The binder covers a patch of the MmcQ/YjbR family DNA-binding protein from Oenococcus oeni where strands and loops present aromatic and aliphatic side chains among polar and charged ones. It is a helical minibinder of 77 residues. All structures and binding outcomes here are computed, not measured.

Target sequence: MDFEFKKEIIDFGKSLPNAKIYWRNDWQLLYFDLAGHFFALMTQKYLTFKNLPSTNLELREIYPFIIPGFHVNKKHWNSIVLDKAQGKISLIELQGLLKGSYKCVYNQLPKKTKLQFLSSSKKEPK

Starting binder: SDPEYFGLYDAMERLSPEDRARAEPVVEAIKRGQLSEEVEDEMYAFAEDLQNGDLDDDVRAKFADVMRSAKRELLNQ

In silico complex, binder last:
Amino acid sequence: MDFEFKKEIIDFGKSLPNAKIYWRNDWQLLYFDLAGHFFALMTQKYLTFKNLPSTNLELREIYPFIIPGFHVNKKHWNSIVLDKAQGKISLIELQGLLKGSYKCVYNQLPKKTKLQFLSSSKKEPK
Amino acid sequence: SDPEYFGLYDAMERLSPEDRARAEPVVEAIKRGQLSEEVEDEMYAFAEDLQNGDLDDDVRAKFADVMRSAKRELLNQ
Repeated sequence: MDFEFKKEIIDFGKSLPNAKIYWRNDWQLLYFDLAGHFFALMTQKYLTFKNLPSTNLELREIYPFIIPGFHVNKKHWNSIVLDKAQGKISLIELQGLLKGSYKCVYNQLPKKTKLQFLSSSKKEPK
Repeated sequence: SDPEYFGLYDAMERLSPEDRARAEPVVEAIKRGQLSEEVEDEMYAFAEDLQNGDLDDDVRAKFADVMRSAKRELLNQ
């Protein structure tokens, strides 16, 4: 059952500093939130995540289940077709992609927001 | 609200009322499939830039260009 596969993705996302994961009923998806900015979106079929444009192109060449993100900036966002990815990509590698997406979004947060995180003594994960 | 267009609705929420009024017909046109893929992609790129920070000169220029391109395409229908 892919339920456990999705649960592992969600649990890892929750472990990232200041991340919040919640259902958006208006969008019908799980919203992976960092300070009001999504760093991932998960539907029944897709996990959408951010990376450098060159990395996104490379990932699509390597993995047939990684495609350009729908209804997002396709240069910066890819989508993983979850049912095709299960058993074909290691959980460790997928967690690395999710952590990379988190870092992309964190790095582009307003400086004021980043300072608020540092004052709360939270550390960015390695 | 249509979940397929969450990025556009997020961008609309971040705009001033004046800019939102300009953008609203463009968002509706995208939903109806009335605009080229190029204009749609530019709108999504603008939406992401807006999400990442304030409207600076580069982002404002991108907004103006997308609005102008969308209006031209709609008038040519």

Each mutant is made from the running best, initially the starting binder, and compared with it. Edited residues always belong to the binder.

Is binding lost with Ser1 to Leu, Phe6 to Ile and Tyr44 to His? Ser1 hydrogen-bonds to the backbone of target Asp26. Phe6, in helix 1, rests against target Trp27, Leu29, Leu41 and Val72, and Tyr44, in helix 3, against target His71 and Val72.

Prediction: Yes, modelled binding declines, and no reliable pose emerges. Smaller side chains at 6 and 44 may cover less hydrophobic surface, but the edits cannot be separated.

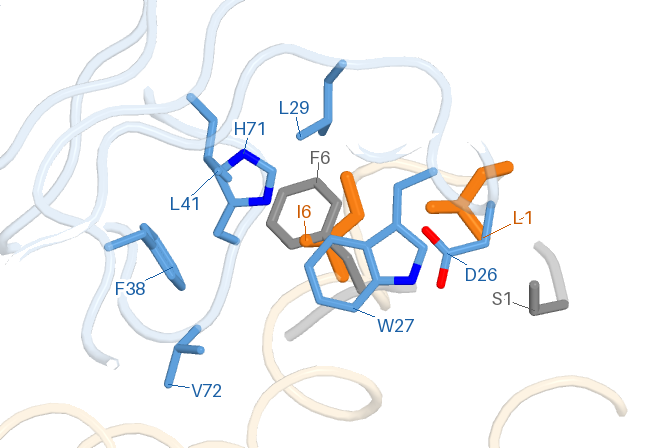
Phe6 to Ile and Ser1 to Leu, with old side chains gray, new ones orange, and target residues including Asp26, Trp27 and Leu29 blue. Dashes in these pictures mark polar contacts in a single prediction; the text counts only contacts that most of the models share.

Do Glu4 to His, Gln51 to Asn and Asn52 to Asp leave binding unchanged? Glu4, in the opening loop, has a backbone hydrogen bond with target His71. In helix 3, Gln51 meets target His37 and Phe38, while Asn52 grazes target His37, Lys50 and Gln108.

Prediction: No, computed binding goes down. The binder's placement is uncertain, so contacts offer no explanation.

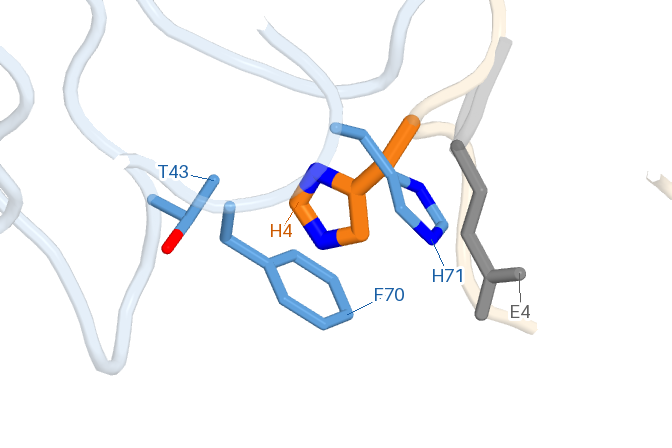
Glu4 to His, with target Thr43, Phe70 and His71.

True or false: Tyr5 to Phe, Phe6 to Tyr and Gln51 to His would boost affinity for the target? Tyr5 lies against target His71, Phe6 on the hydrophobic patch around target Leu29, and Gln51 against target His37 and Phe38.

Prediction: True, expected affinity goes up, and this mutant becomes the running best. Phe5 only brushes target His71, but Tyr6 adds that residue to its contacts. His51 hydrogen-bonds to the backbone of target Phe38 and reaches target Trp77. Binder Gly7 gains a backbone bond with target His71, while binder Asp41 loses its salt bridge to target Lys74. The polar rings at 6 and 51 may suit this partly polar, partly aromatic surface, though neither edit is isolated.

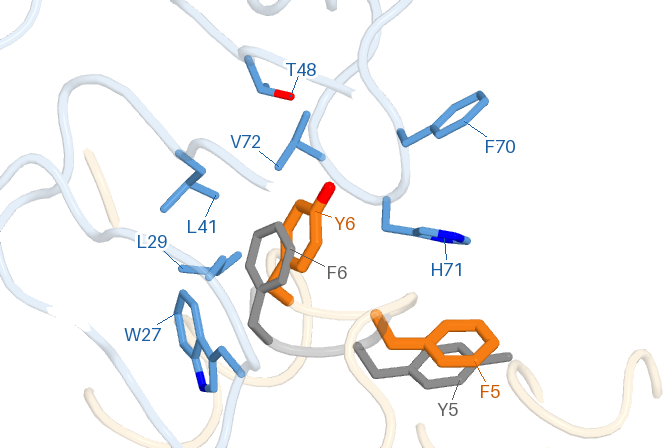
Phe6 to Tyr and Tyr5 to Phe, with target Trp27, Leu29, Leu41, His71 and Val72.

Does His51 to Ile impair binding? His51 sits against target Phe38 and Trp77 and hydrogen-bonds with target His37 and Phe38.

Prediction: Yes, modelled binding is severely impaired, with no dependable pose. Isoleucine has neither a flat ring nor a side chain able to hydrogen-bond, and either loss could matter here.

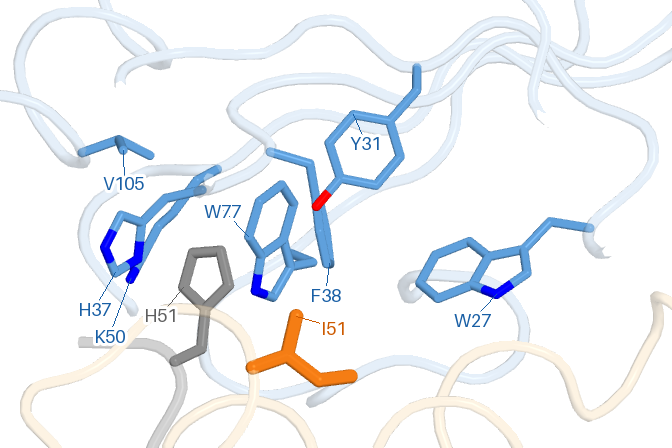
His51 to Ile, with target His37, Phe38 and Trp77.

In which direction does Glu13 to Tyr shift affinity? Glu13, in helix 1, forms a salt bridge with target Arg24, but also lies near the like charge of target Asp26.

Prediction: Downward; predicted affinity drops sharply, and the binder finds no clear position. The salt bridge is probably worth more than any relief from repulsion.

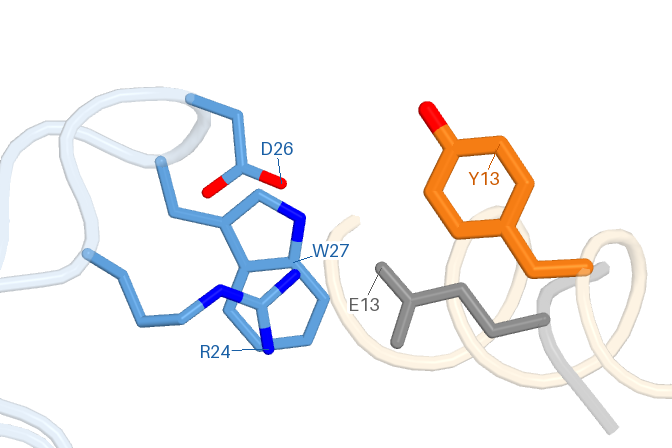
Glu13 to Tyr, with target Arg24, Asp26 and Trp27.

If Tyr9 to Glu went into the binder, would the complex be more or less stable? Tyr9, in helix 1, leans on target Trp27.

Prediction: Less stable, with no trustworthy pose computed. A carboxylate is presumably a poor substitute for a ring against tryptophan.

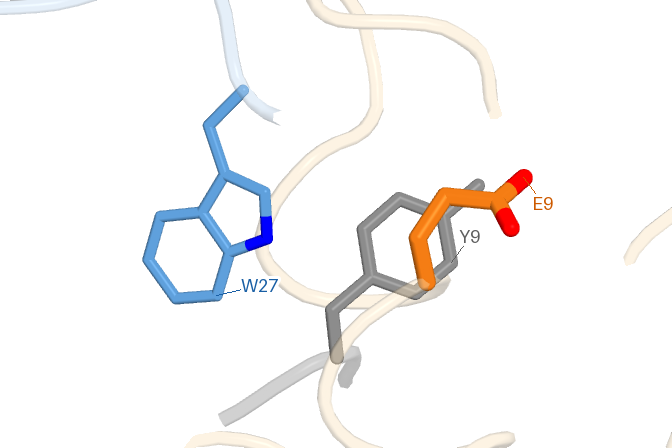
Tyr9 to Glu, beside target Trp27.

Is binding lost with Tyr6 to Trp? Tyr6 touches target Trp27, Leu29, Leu41, His71 and Val72.

Prediction: Yes, computed binding declines, and the pose is unresolved. Tryptophan is still aromatic, so its greater bulk or different shape may be the difficulty.

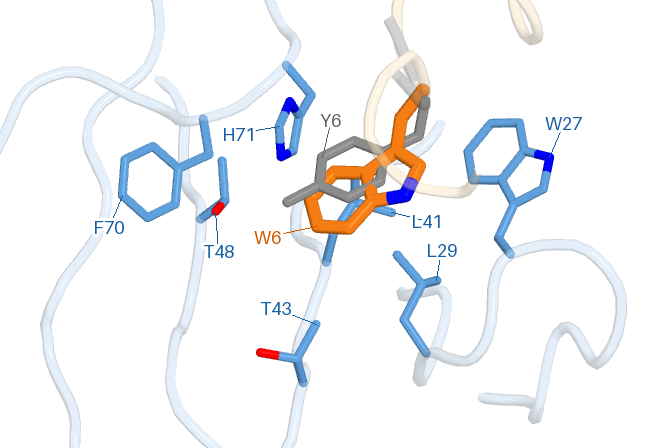
Tyr6 to Trp, with target Trp27, Leu29, Leu41 and His71.

Do Glu4 to Leu, Arg14 to Gly and His51 to Asp leave binding unchanged? Glu4 contacts target His71, and His51 target Phe38 and Trp77. Arg14, in helix 1, bonds to the backbone of target Gly36 and rests on target His37.

Prediction: No, expected binding goes down, without a reliable pose. Glycine removes a side chain and tends to loosen helices, and aspartate removes a ring, so several causes are plausible.

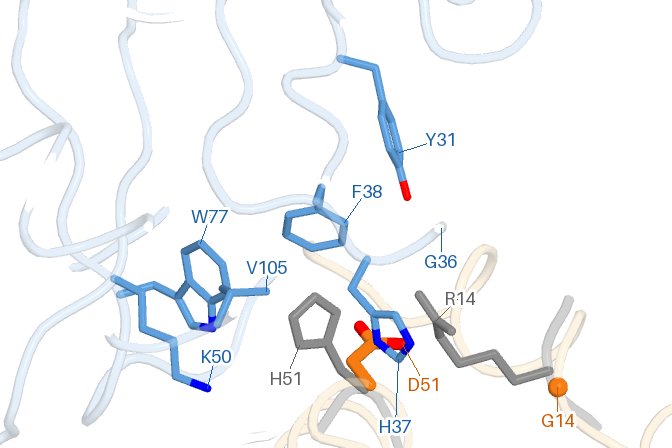
His51 to Asp and Arg14 to Gly, laid onto the earlier design's pose, with target Gly36, His37, Phe38 and Trp77.

True or false: Glu4 to Leu, Tyr6 to Phe and Asp10 to Arg would boost affinity? Glu4 touches target His71, Tyr6 the hydrophobic patch, and Asp10, in helix 1, target Trp27 and Phe38.

Prediction: False; modelled affinity goes far down, and no convincing pose remains. Arg10 might crowd the target's rings or repel target Arg24, but the other edits may also contribute.

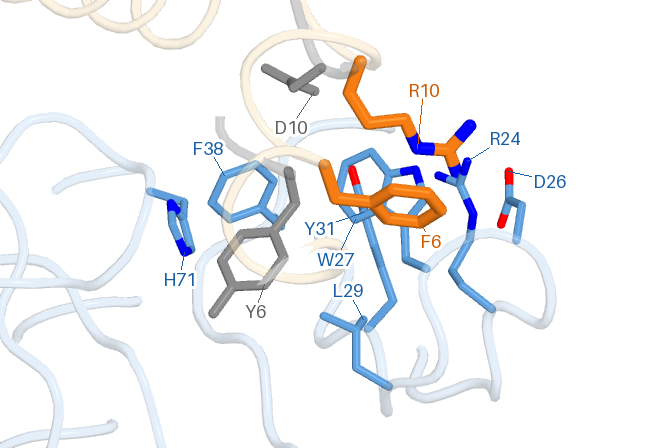
Tyr6 to Phe and Asp10 to Arg, laid onto the earlier design's pose, with target Arg24, Trp27, Phe38 and His71.

Do Glu4 to Asp, Phe5 to Asp and Glu48 to Asp impair binding? Glu4 bonds with target His71, which Phe5 grazes. Glu48, in helix 3, forms a salt bridge with target Lys50 and touches target Asn73, His76 and Trp77.

Prediction: No, they greatly improve computed binding, giving a new running best. Asp4 nearly lets go of target His71, while Asp5 settles against it. Asp48 gives up target Lys50 and Trp77 but hydrogen-bonds to target His76. The backbone bond with target His71 passes from binder Gly7 to Tyr6. Shorter side chains may seat this target loop better, though the credit belongs to the set.

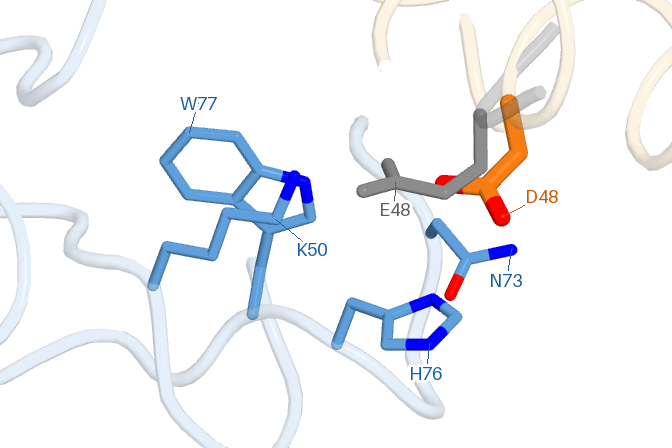
Glu48 to Asp, with target Lys50, Asn73, His76 and Trp77.

Which way does Tyr9 to Ile shift affinity? Tyr9 still lies against target Trp27.

Prediction: Downward; expected affinity drops steeply. Ile9 keeps the contact, while binder Asp48 loses its bond to target His76 and gains a salt bridge to target Lys50, among other shifts. Hydrophobic contact alone seems unable to replace the ring.

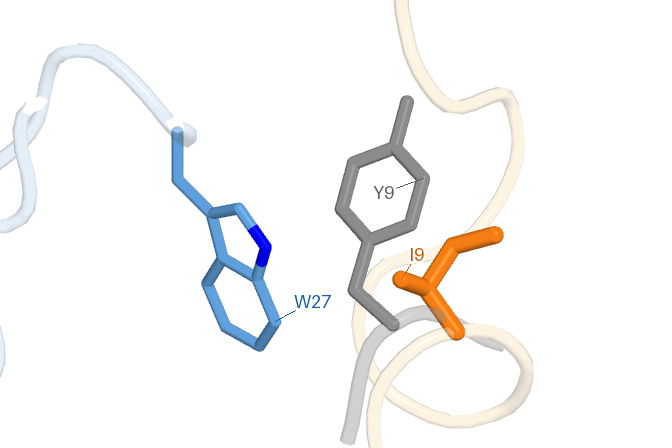
Tyr9 to Ile, beside target Trp27.

If Asp5 to Phe went into the binder, would the complex be more or less stable? Asp5, at the start of helix 1, touches target His71.

Prediction: Much more stable as modelled, and this mutant becomes the running best. Phe5 lies against target His71 and adds a backbone-to-backbone hydrogen bond with it. Target Lys74 gains a hydrogen bond with binder Asp2 and a salt bridge with binder Asp4. The ring probably helps align the binder's opening residues along this loop, suggesting that the earlier gain came despite Asp5.

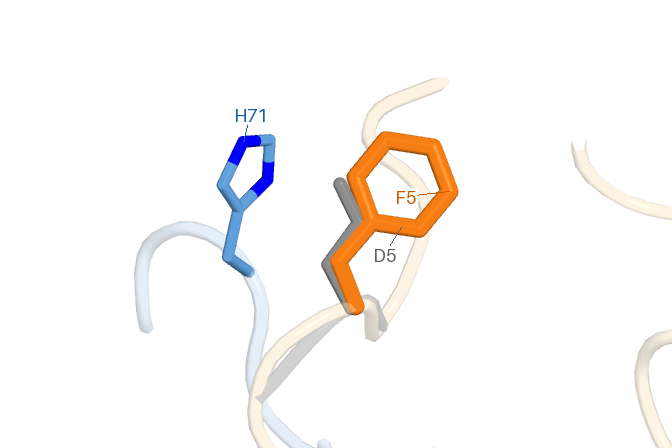
Asp5 to Phe, beside target His71.

Is binding lost with Tyr6 to Phe, Arg14 to Gly and Val59 to Thr? Tyr6 covers the hydrophobic patch and pairs backbones with target His71. Arg14 hydrogen-bonds to target Gly36 and His37. Val59, in helix 4, has no lasting contact with the target.

Prediction: Yes, computed binding declines heavily, leaving the pose in doubt. Losing the tyrosine hydroxyl or the arginine's bonds could be responsible, though an effect of Thr59 on the fold is not excluded.

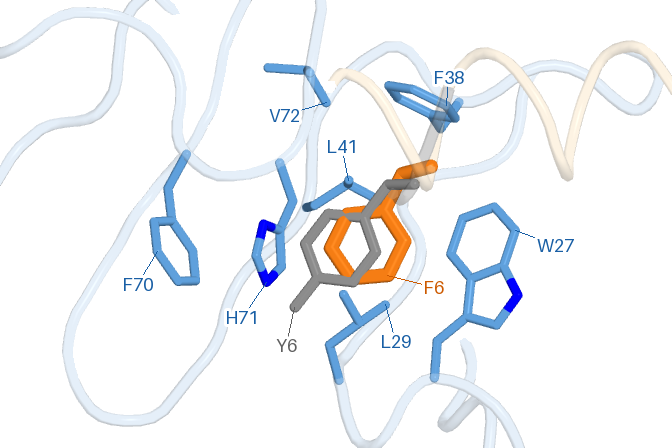
Tyr6 to Phe, with target Trp27, Leu29, Leu41, His71 and Val72.

Do Asp4 to Ser, Tyr6 to Met and Gly53 to Asn leave binding unchanged? Asp4 meets target Val72, Asn73 and Lys74, and Tyr6 covers the hydrophobic patch. Gly53, in a loop, skims target Gln108.

Prediction: No, modelled binding goes far down, with no settled pose. Serine cannot form the salt bridge to target Lys74 and methionine lacks a ring; either may contribute.

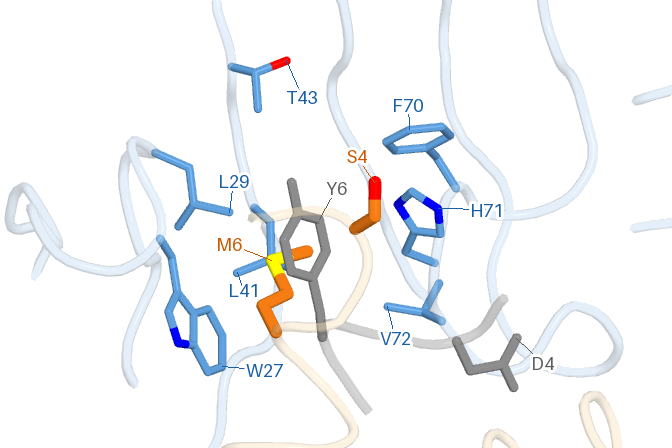
Tyr6 to Met and Asp4 to Ser, with target Trp27, Leu29, His71 and Val72.

True or false: Tyr9 to Asn would boost affinity? Tyr9's partner remains target Trp27.

Prediction: False; expected affinity goes down markedly. Asn9 still reaches the tryptophan and binder Tyr44 gains contact with target His71 and Val72, but binder Asp2 loses its hydrogen bonds to target His71. A small amide probably covers the tryptophan less well.

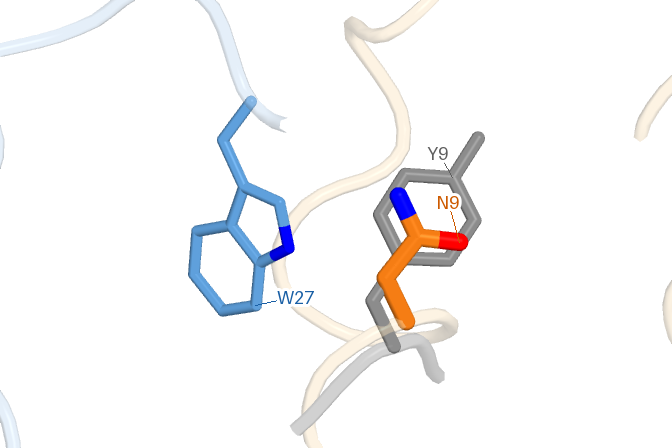
Tyr9 to Asn, beside target Trp27.

Does Tyr9 to Ser impair binding? The edit replaces the same ring against target Trp27.

Prediction: Yes, computed binding is badly impaired. Ser9 touches the tryptophan, but binder Asp2 loses bonds to target His71 and Lys74. As with the other replacements, the broad aromatic face seems to be what is missing.

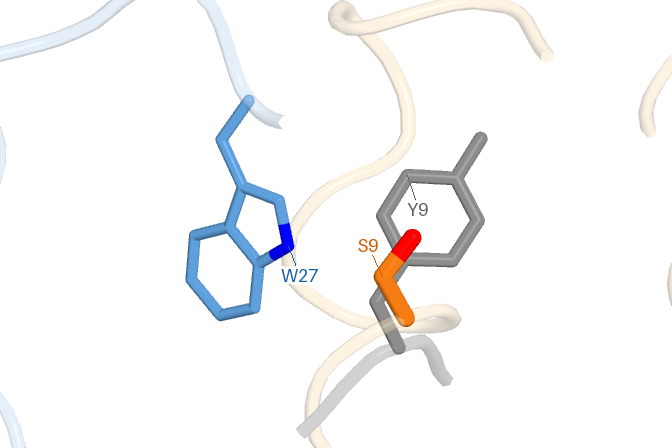
Tyr9 to Ser, beside target Trp27.

The best design overall is the Asp5 to Phe mutant, predicted to bind far better than the start, with a confidently modelled interface. Relative to the start, it carries Glu4 to Asp, Tyr5 to Phe, Phe6 to Tyr, Glu48 to Asp and Gln51 to His.

Final binder: SDPDFYGLYDAMERLSPEDRARAEPVVEAIKRGQLSEEVEDEMYAFADDLHNGDLDDDVRAKFADVMRSAKRELLNQ

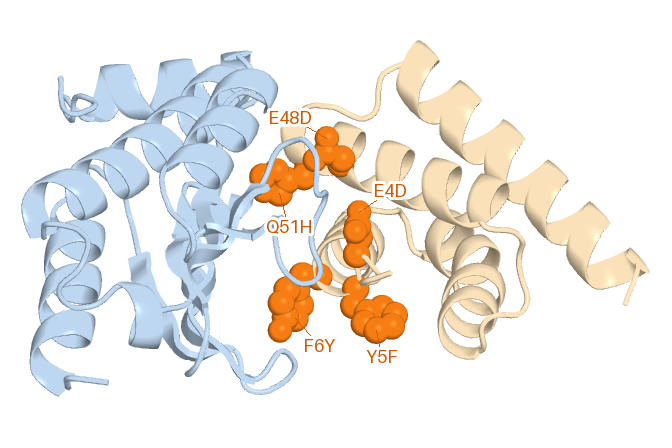
The whole final complex, with the target pale blue, the binder pale orange and side chains that differ from the start as orange spheres.

The predictions favor a binder with an aromatic face on helix 1: Phe5 against target His71, Tyr6 on the patch formed by target Trp27, Leu29, Leu41 and Val72, and Tyr9 on target Trp27. They also favor an acid at 13 for target Arg24, and histidine at 51 against target Phe38 and Trp77. Single edits support these five positions. Contacts and combined edits give weaker support to acids at 2 and 4 near target Lys74, Asp10 near target Phe38, Arg14 at target Gly36 and His37, and Asp48 at target His76. The predictions argue against non-aromatic side chains at 9, aspartate at 5, tryptophan at 6, tyrosine at 13 and isoleucine at 51.